A minibinder against a restriction endonuclease subunit S

The surface this binder covers is mostly helical and largely hydrophobic. It runs from the target's N-terminus, across an aromatic patch and neighbouring loops, and along a long helix lined with nonpolar side chains and glutamates. The target is a bacterial restriction endonuclease subunit S, or possibly one domain of it.

Target sequence: MSHINDLLNRLCPEGVERRPIGDWADLVRGHSMPKTDFTTTGVGAIHYGQIYTYYGTWTTQTISHVAAETAARLAKVNPGDLIITNTSENLNDVGKAVAWLGPQQIVTGGHASVLKHSQDPKFLAYWFQTPDFALQKRSLATGTKVIDVSAANLTKISVPLPPLDVQRAIADILDTFAKLEAELEAELRSRRAQYRHYRDELFTFREREREREREMGDHG

The starting binder has 63 residues and meets the target mainly through its second and third helices.

Starting binder sequence: MDDAEELFEALLSSDDDDSDDVLYVFSKLIEEARKSGNKKLIKKLFKAAIQFVFDYVFNGPVN

Nothing here is measured in a lab: the structures are computed, and each effect is judged from the predicted interface. Every candidate is made from, and compared with, the best design so far, called the parent.

What does K43R do? The binder's Lys43, in helix 3, only grazes the target's Glu181.

Result: The substitution is predicted to be harmless, with no gain, and the parent stays. Arg43 brushes Glu181 and Glu185. Elsewhere, the binder's Lys39 picks up Glu185, while its Val62 loses the target's Asn5. Both side chains are positive and neither engages the glutamates closely, which probably explains the tie.

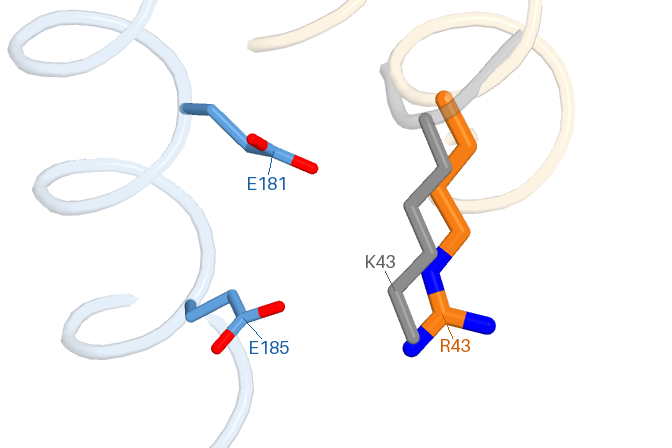
K43R beside the target's Glu181 and Glu185, with the old side chain in gray, the new one in orange and target residues in blue. Only one of the repeated predictions is pictured each time, with dashes for its possible hydrogen bonds; a bond that most other predictions lack is treated as absent in the text.

How does the binder fare with K39T? Its Lys39, also in helix 3, lies against the target's Leu188.

Result: Predicted stability is about the same, so the parent is kept. The shorter Thr39 touches the target's Leu184 instead. One peripheral leucine contact seems to serve as well as the other, and the positive charge appears dispensable.

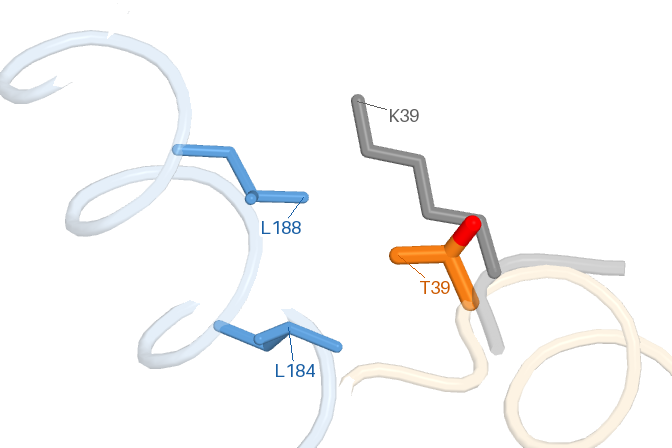
K39T with the target's Leu184 and Leu188.

What follows from K35Q + V62Y? The binder's Lys35, in helix 2, has no lasting contact with the target. Val62, in its C-terminal tail, rests against the target's Asn5.

Result: The pair is predicted to be neutral and is not adopted. Gln35 stays clear of the target, Tyr62 only skims Asn5, and the binder's Lys39 gains a contact with Glu185. The aromatic ring apparently finds no pocket to fill.

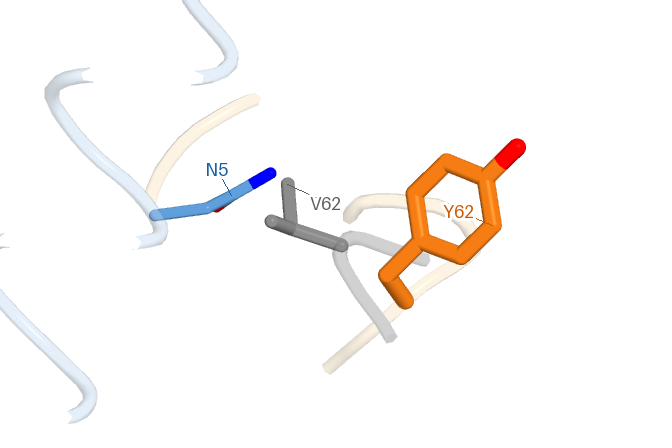
V62Y next to the target's Asn5.

What is the effect of A10V + K28E? Neither the binder's Ala10, in helix 1, nor its Lys28, in helix 2, touches the target consistently.

Result: The modelled complex is about as stable as before, and the parent remains. Val10 and Glu28 also stay off the target, while the binder's Lys39 again reaches Glu185. Added bulk and a reversed charge are probably tolerated because both lie outside the interface.

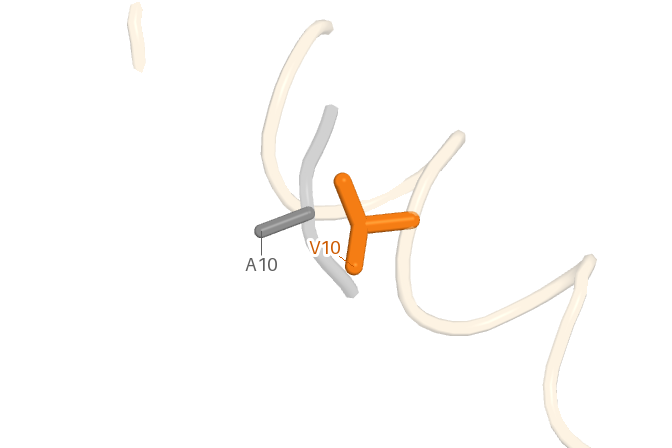
A10V, with the old binder laid onto the new pose and no target residue near enough to draw.

What happens with F58L? The binder's Phe58, at the end of helix 3, nestles among the target's Val16, Phe123, Pro160, Pro162 and Ile170.

Result: This substitution is predicted to destabilize the complex and is dropped. The candidate cannot be placed reliably on the target, so Leu58's contacts are unknown. Leucine is hydrophobic too, but it probably lacks the reach and flat face that let a ring fit among prolines and another aromatic.

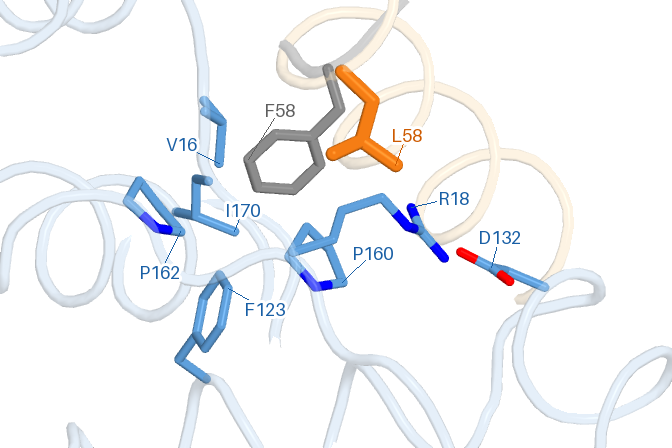
F58L among the target's Val16, Phe123, Pro160, Pro162 and Ile170, with Arg18 and Asp132 also drawn.

Where does M1A lead? The binder's own Met1, at its N-terminus, forms no persistent contact with the target.

Result: It is predicted to be harmless but no improvement, leaving the parent in place. Ala1 makes no regular contact either, so this end of the binder seems to contribute little.

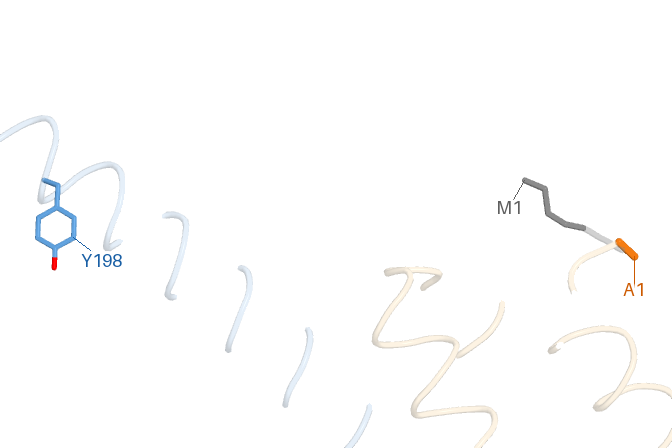
The binder's M1A with the target's Tyr198.

What comes of L7E + F54Q? The binder's Leu7, in helix 1, lies away from the interface. Phe54, in helix 3, is surrounded by the target's Phe123, Tyr126, Trp127, Thr130, Ile170 and Leu174.

Result: The pair is predicted to be very harmful and is discarded. No dependable bound structure emerges. A likely cause is that polar glutamine replaces a ring in a largely nonpolar pocket. However, a charge at position 7 could also disturb the binder's own fold, and the two effects cannot be separated.

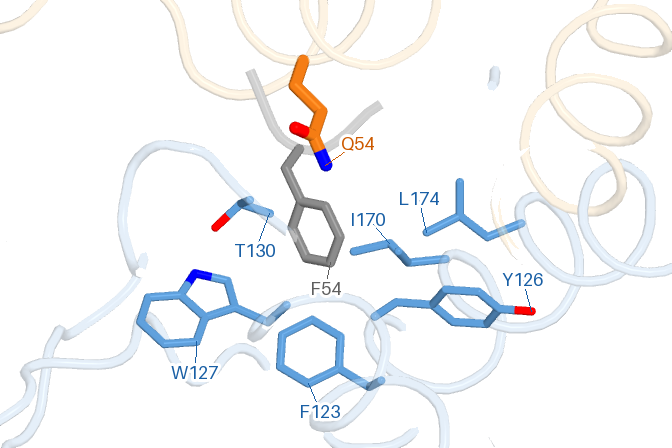
F54Q, laid onto the earlier design's pose, amid the target's Phe123, Tyr126, Trp127, Thr130, Ile170 and Leu174.

How does E6D + F26Y compare with the parent? The binder's Glu6, in helix 1, does not engage the target, while Phe26, in helix 2, leans on the target's Phe177.

Result: The prediction is essentially unchanged, and neither substitution is kept. Asp6 remains off the interface and Tyr26 still meets Phe177. Tyrosine preserves the aromatic contact, and there seems to be room for its hydroxyl.

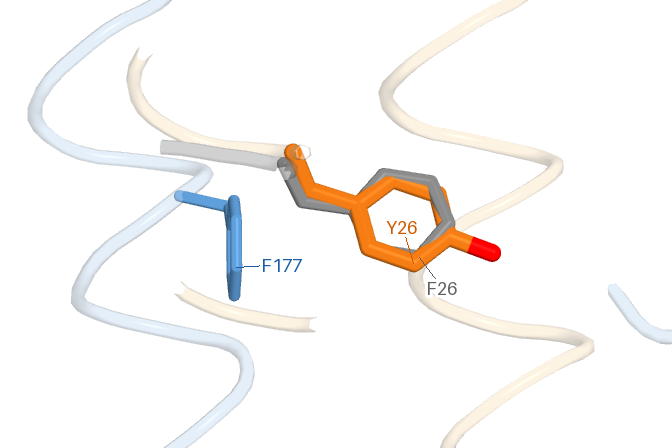
F26Y against the target's Phe177.

What does R34K change? The binder's Arg34, in helix 2, forms salt bridges with the target's Glu183 and Glu187 and lies along Leu184.

Result: The substitution is predicted to be neutral, so the parent stands. Lys34 keeps the Leu184 contact but loses the salt bridges, and the binder's Val62 slips off Asn5. Charge pairs at an interface's edge compete with water, which may be why these count for little.

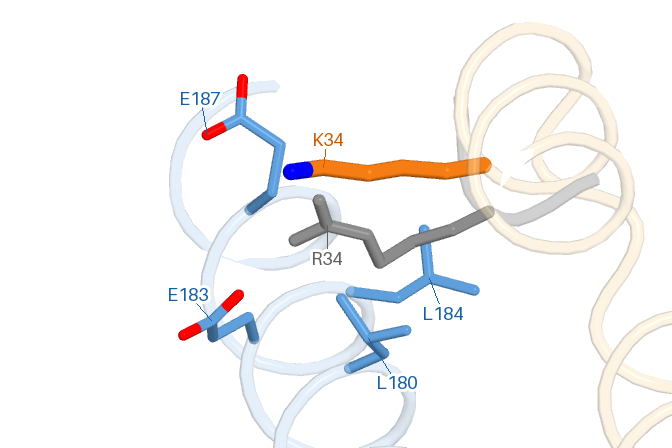
R34K with the target's Leu180, Glu183, Leu184 and Glu187.

What is the consequence of V53A? The binder's Val53, in helix 3, sits against the target's Leu174.

Result: The complex is predicted to be greatly destabilized, and the candidate is set aside. Its position on the target becomes too uncertain to read contacts from. Removing valine's methyl groups may leave a cavity in the hydrophobic centre of the interface. A residue with few partners can evidently matter a great deal.

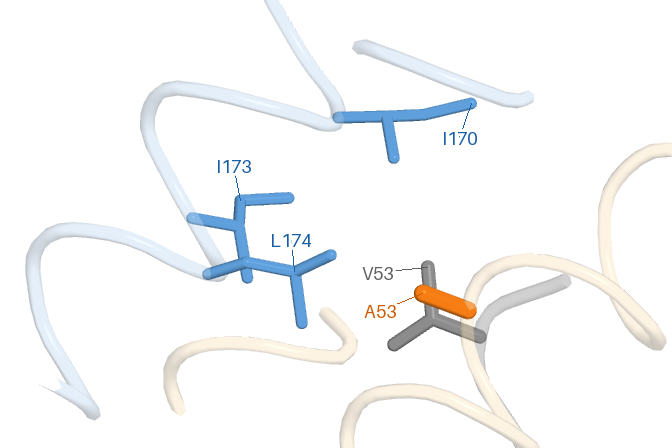
V53A near the target's Ile170, Ile173 and Leu174.

What does L23F bring? The binder's Leu23, in helix 2, fits against the target's Met1, Ile173 and Phe177.

Result: It is predicted to be harmful and is not carried forward. The modelling gives no trustworthy arrangement of the two chains. The larger, rigid ring may crowd a space that leucine already fills, so more hydrophobic surface need not mean a better fit.

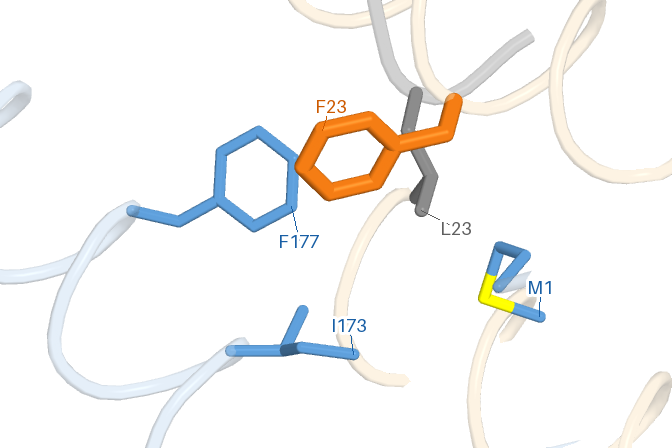
L23F with the target's Met1, Ile173 and Phe177.

What does K35Q do by itself? The binder's Lys35, in helix 2, has no regular partner on the target.

Result: Alone, as with V62Y, it is predicted to make no real difference, and the parent is retained. Gln35 finds no partner either, suggesting that this position does not need its charge.

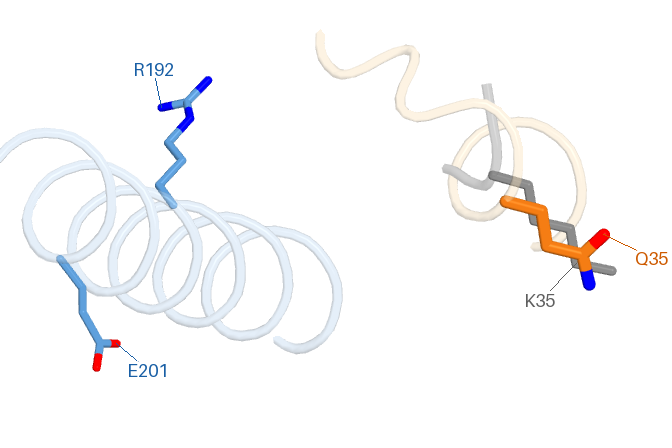
K35Q with the target's Arg192 and Glu201.

How does the complex respond to S27R? The binder's Ser27, in helix 2, makes only glancing contact with the target's Phe177 and Leu180.

Result: The substitution is predicted to stabilize the complex, and this candidate becomes the parent. Arg27 forms a hydrogen bond with the target's Thr176. Its long side chain probably spans a gap that serine leaves open, bringing a polar tip to the hydrophobic patch's border.

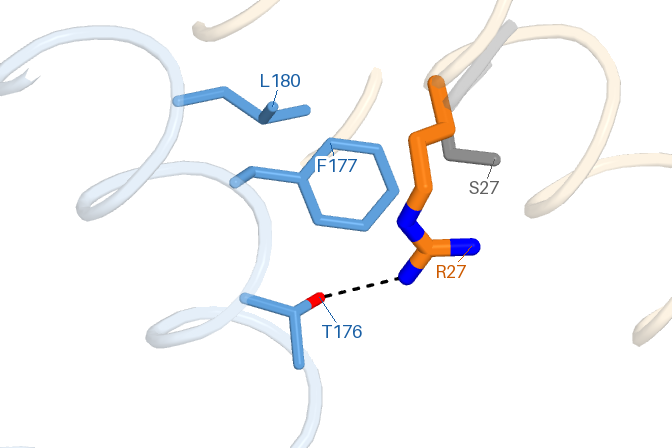
S27R with the target's Thr176, Phe177 and Leu180.

What happens when I50L + Q51A joins S27R? In helix 3, the binder's Ile50 contacts the target's Tyr126, Gln129 and Leu174, and Gln51 rests on Pro131.

Result: Together they are predicted to be helpful, and both enter the new parent. Leu50 keeps the earlier partners and adds the target's Thr130, Ala51 still touches Pro131, and the binder's Phe58 loses contact with Ile170. Leucine's different branching may fit better, alanine may let the helix settle closer, and both residues favor helices. Neither is tried alone, so the credit belongs to the pair.

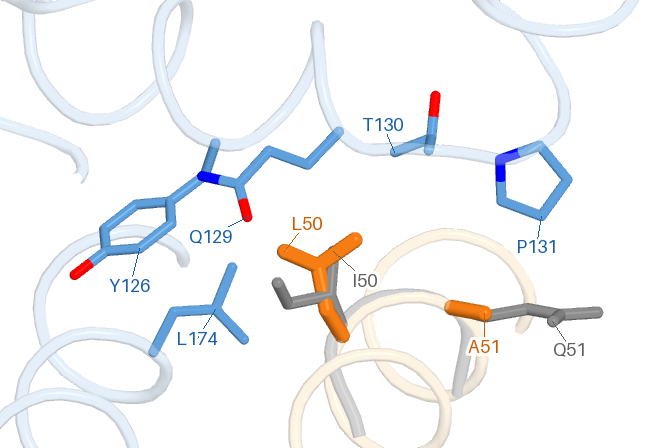
I50L + Q51A with the target's Tyr126, Gln129, Thr130, Pro131 and Leu174.

What is the outcome of I42V? The binder's Ile42, in helix 3, lies against the target's Glu181 and Leu184.

Result: The prediction is a more stable complex, so Val42 joins the parent. It touches the same target residues, and the contacts do not explain the gain. A slightly smaller side chain may simply sit more comfortably between the helices.

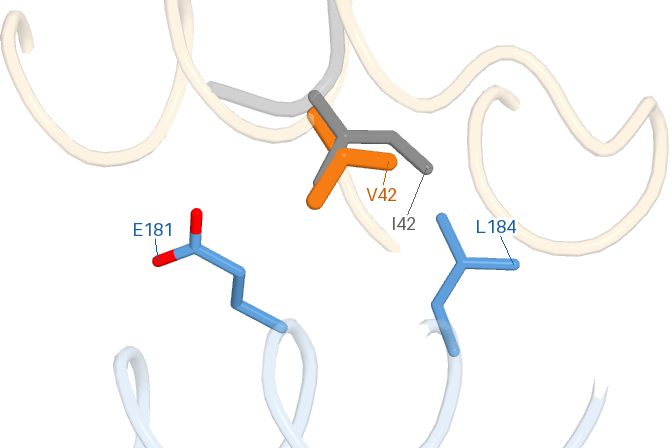
I42V beside the target's Glu181 and Leu184.

What follows from A49V + V57N? In helix 3, the binder's Ala49 touches the target's Phe177, and Val57 meets Ile4, Leu8 and Ile170.

Result: The pair is predicted to leave stability about level and is not taken up. Val49 still touches Phe177, while Asn57 keeps Leu8 and Ile170 but loses Ile4. The binder's Ser19 gains a hydrogen bond to the backbone of the target's Met1, and its Phe52 and Val53 now touch that residue too. Its Tyr56 no longer lies against Asn5. Gains and losses around the target's N-terminus may offset each other.

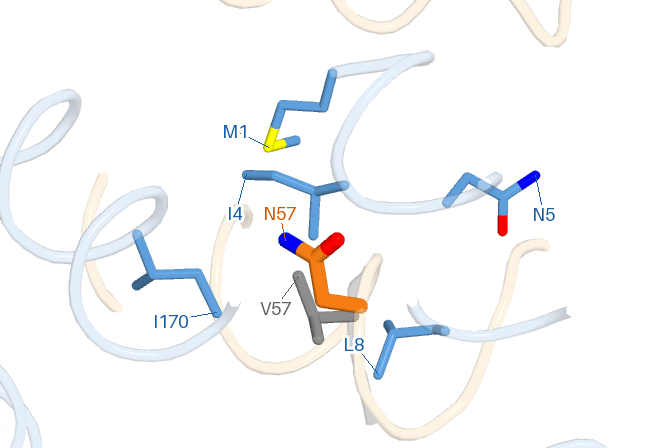
V57N with the target's Met1, Ile4, Asn5, Leu8 and Ile170.

What does R27L + A51M do? In the current parent, the binder's Arg27 lies against the target's Phe177, and Ala51 touches Pro131.

Result: This combination is predicted to destabilize the complex, so the parent stays. Leu27 and Met51 keep those same partners, and the binder's Leu23 gains a contact with Ile173, so the contacts give no clear reason. Losing arginine's polar tip or restoring bulk beside Pro131 could be responsible, but neither is tested separately.

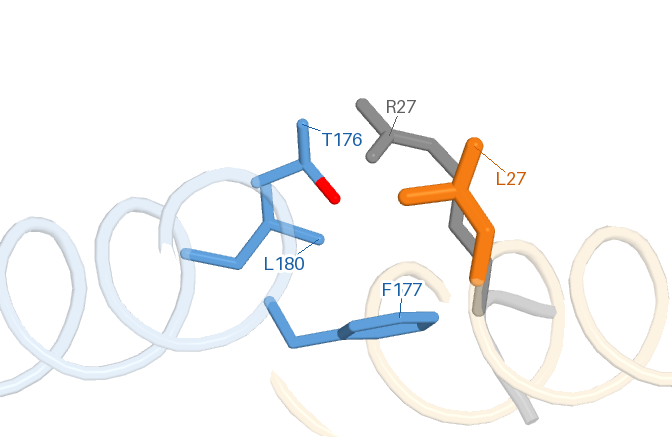
R27L with the target's Thr176, Phe177 and Leu180.

The best design overall carries S27R + I42V + I50L + Q51A. Its interface is modelled with confidence, and the complex is predicted to be far more stable than the starting one.

Final binder sequence: MDDAEELFEALLSSDDDDSDDVLYVFRKLIEEARKSGNKKLVKKLFKAALAFVFDYVFNGPVN

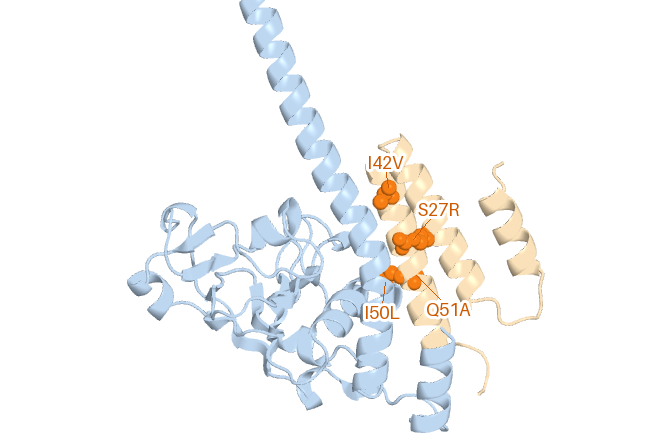
The whole final complex, with the target in pale blue, the binder in pale orange and side chains that differ from the start as orange spheres.

For this target, the predictions favor a closely fitted hydrophobic face on binder helix 3. That means Val53 against the target's Leu174, an aromatic ring at binder position 58 among Val16, Phe123, Pro160 and Pro162, and probably another at 54 in the pocket lined by Tyr126 and Trp127. They also favor the binder's Leu50 and Ala51 as a pair along the stretch from Tyr126 to Pro131, and a compact valine at 42 beside Glu181 and Leu184.

On binder helix 2, the predictions favor leucine at 23, phenylalanine or tyrosine at 26, and arginine at 27, all around the target's Phe177. Arg27's hydrogen bond to Thr176 does not persist in the final model, so its reach may matter more than that particular bond. The binder's charged rim at 34, 39 and 43 tolerates the substitutions tried, as do its tail and several positions off the interface. The changes to avoid are shrinking the binder's Val53 or Phe58, enlarging Leu23 to a ring, and the combinations L7E + F54Q and R27L + A51M.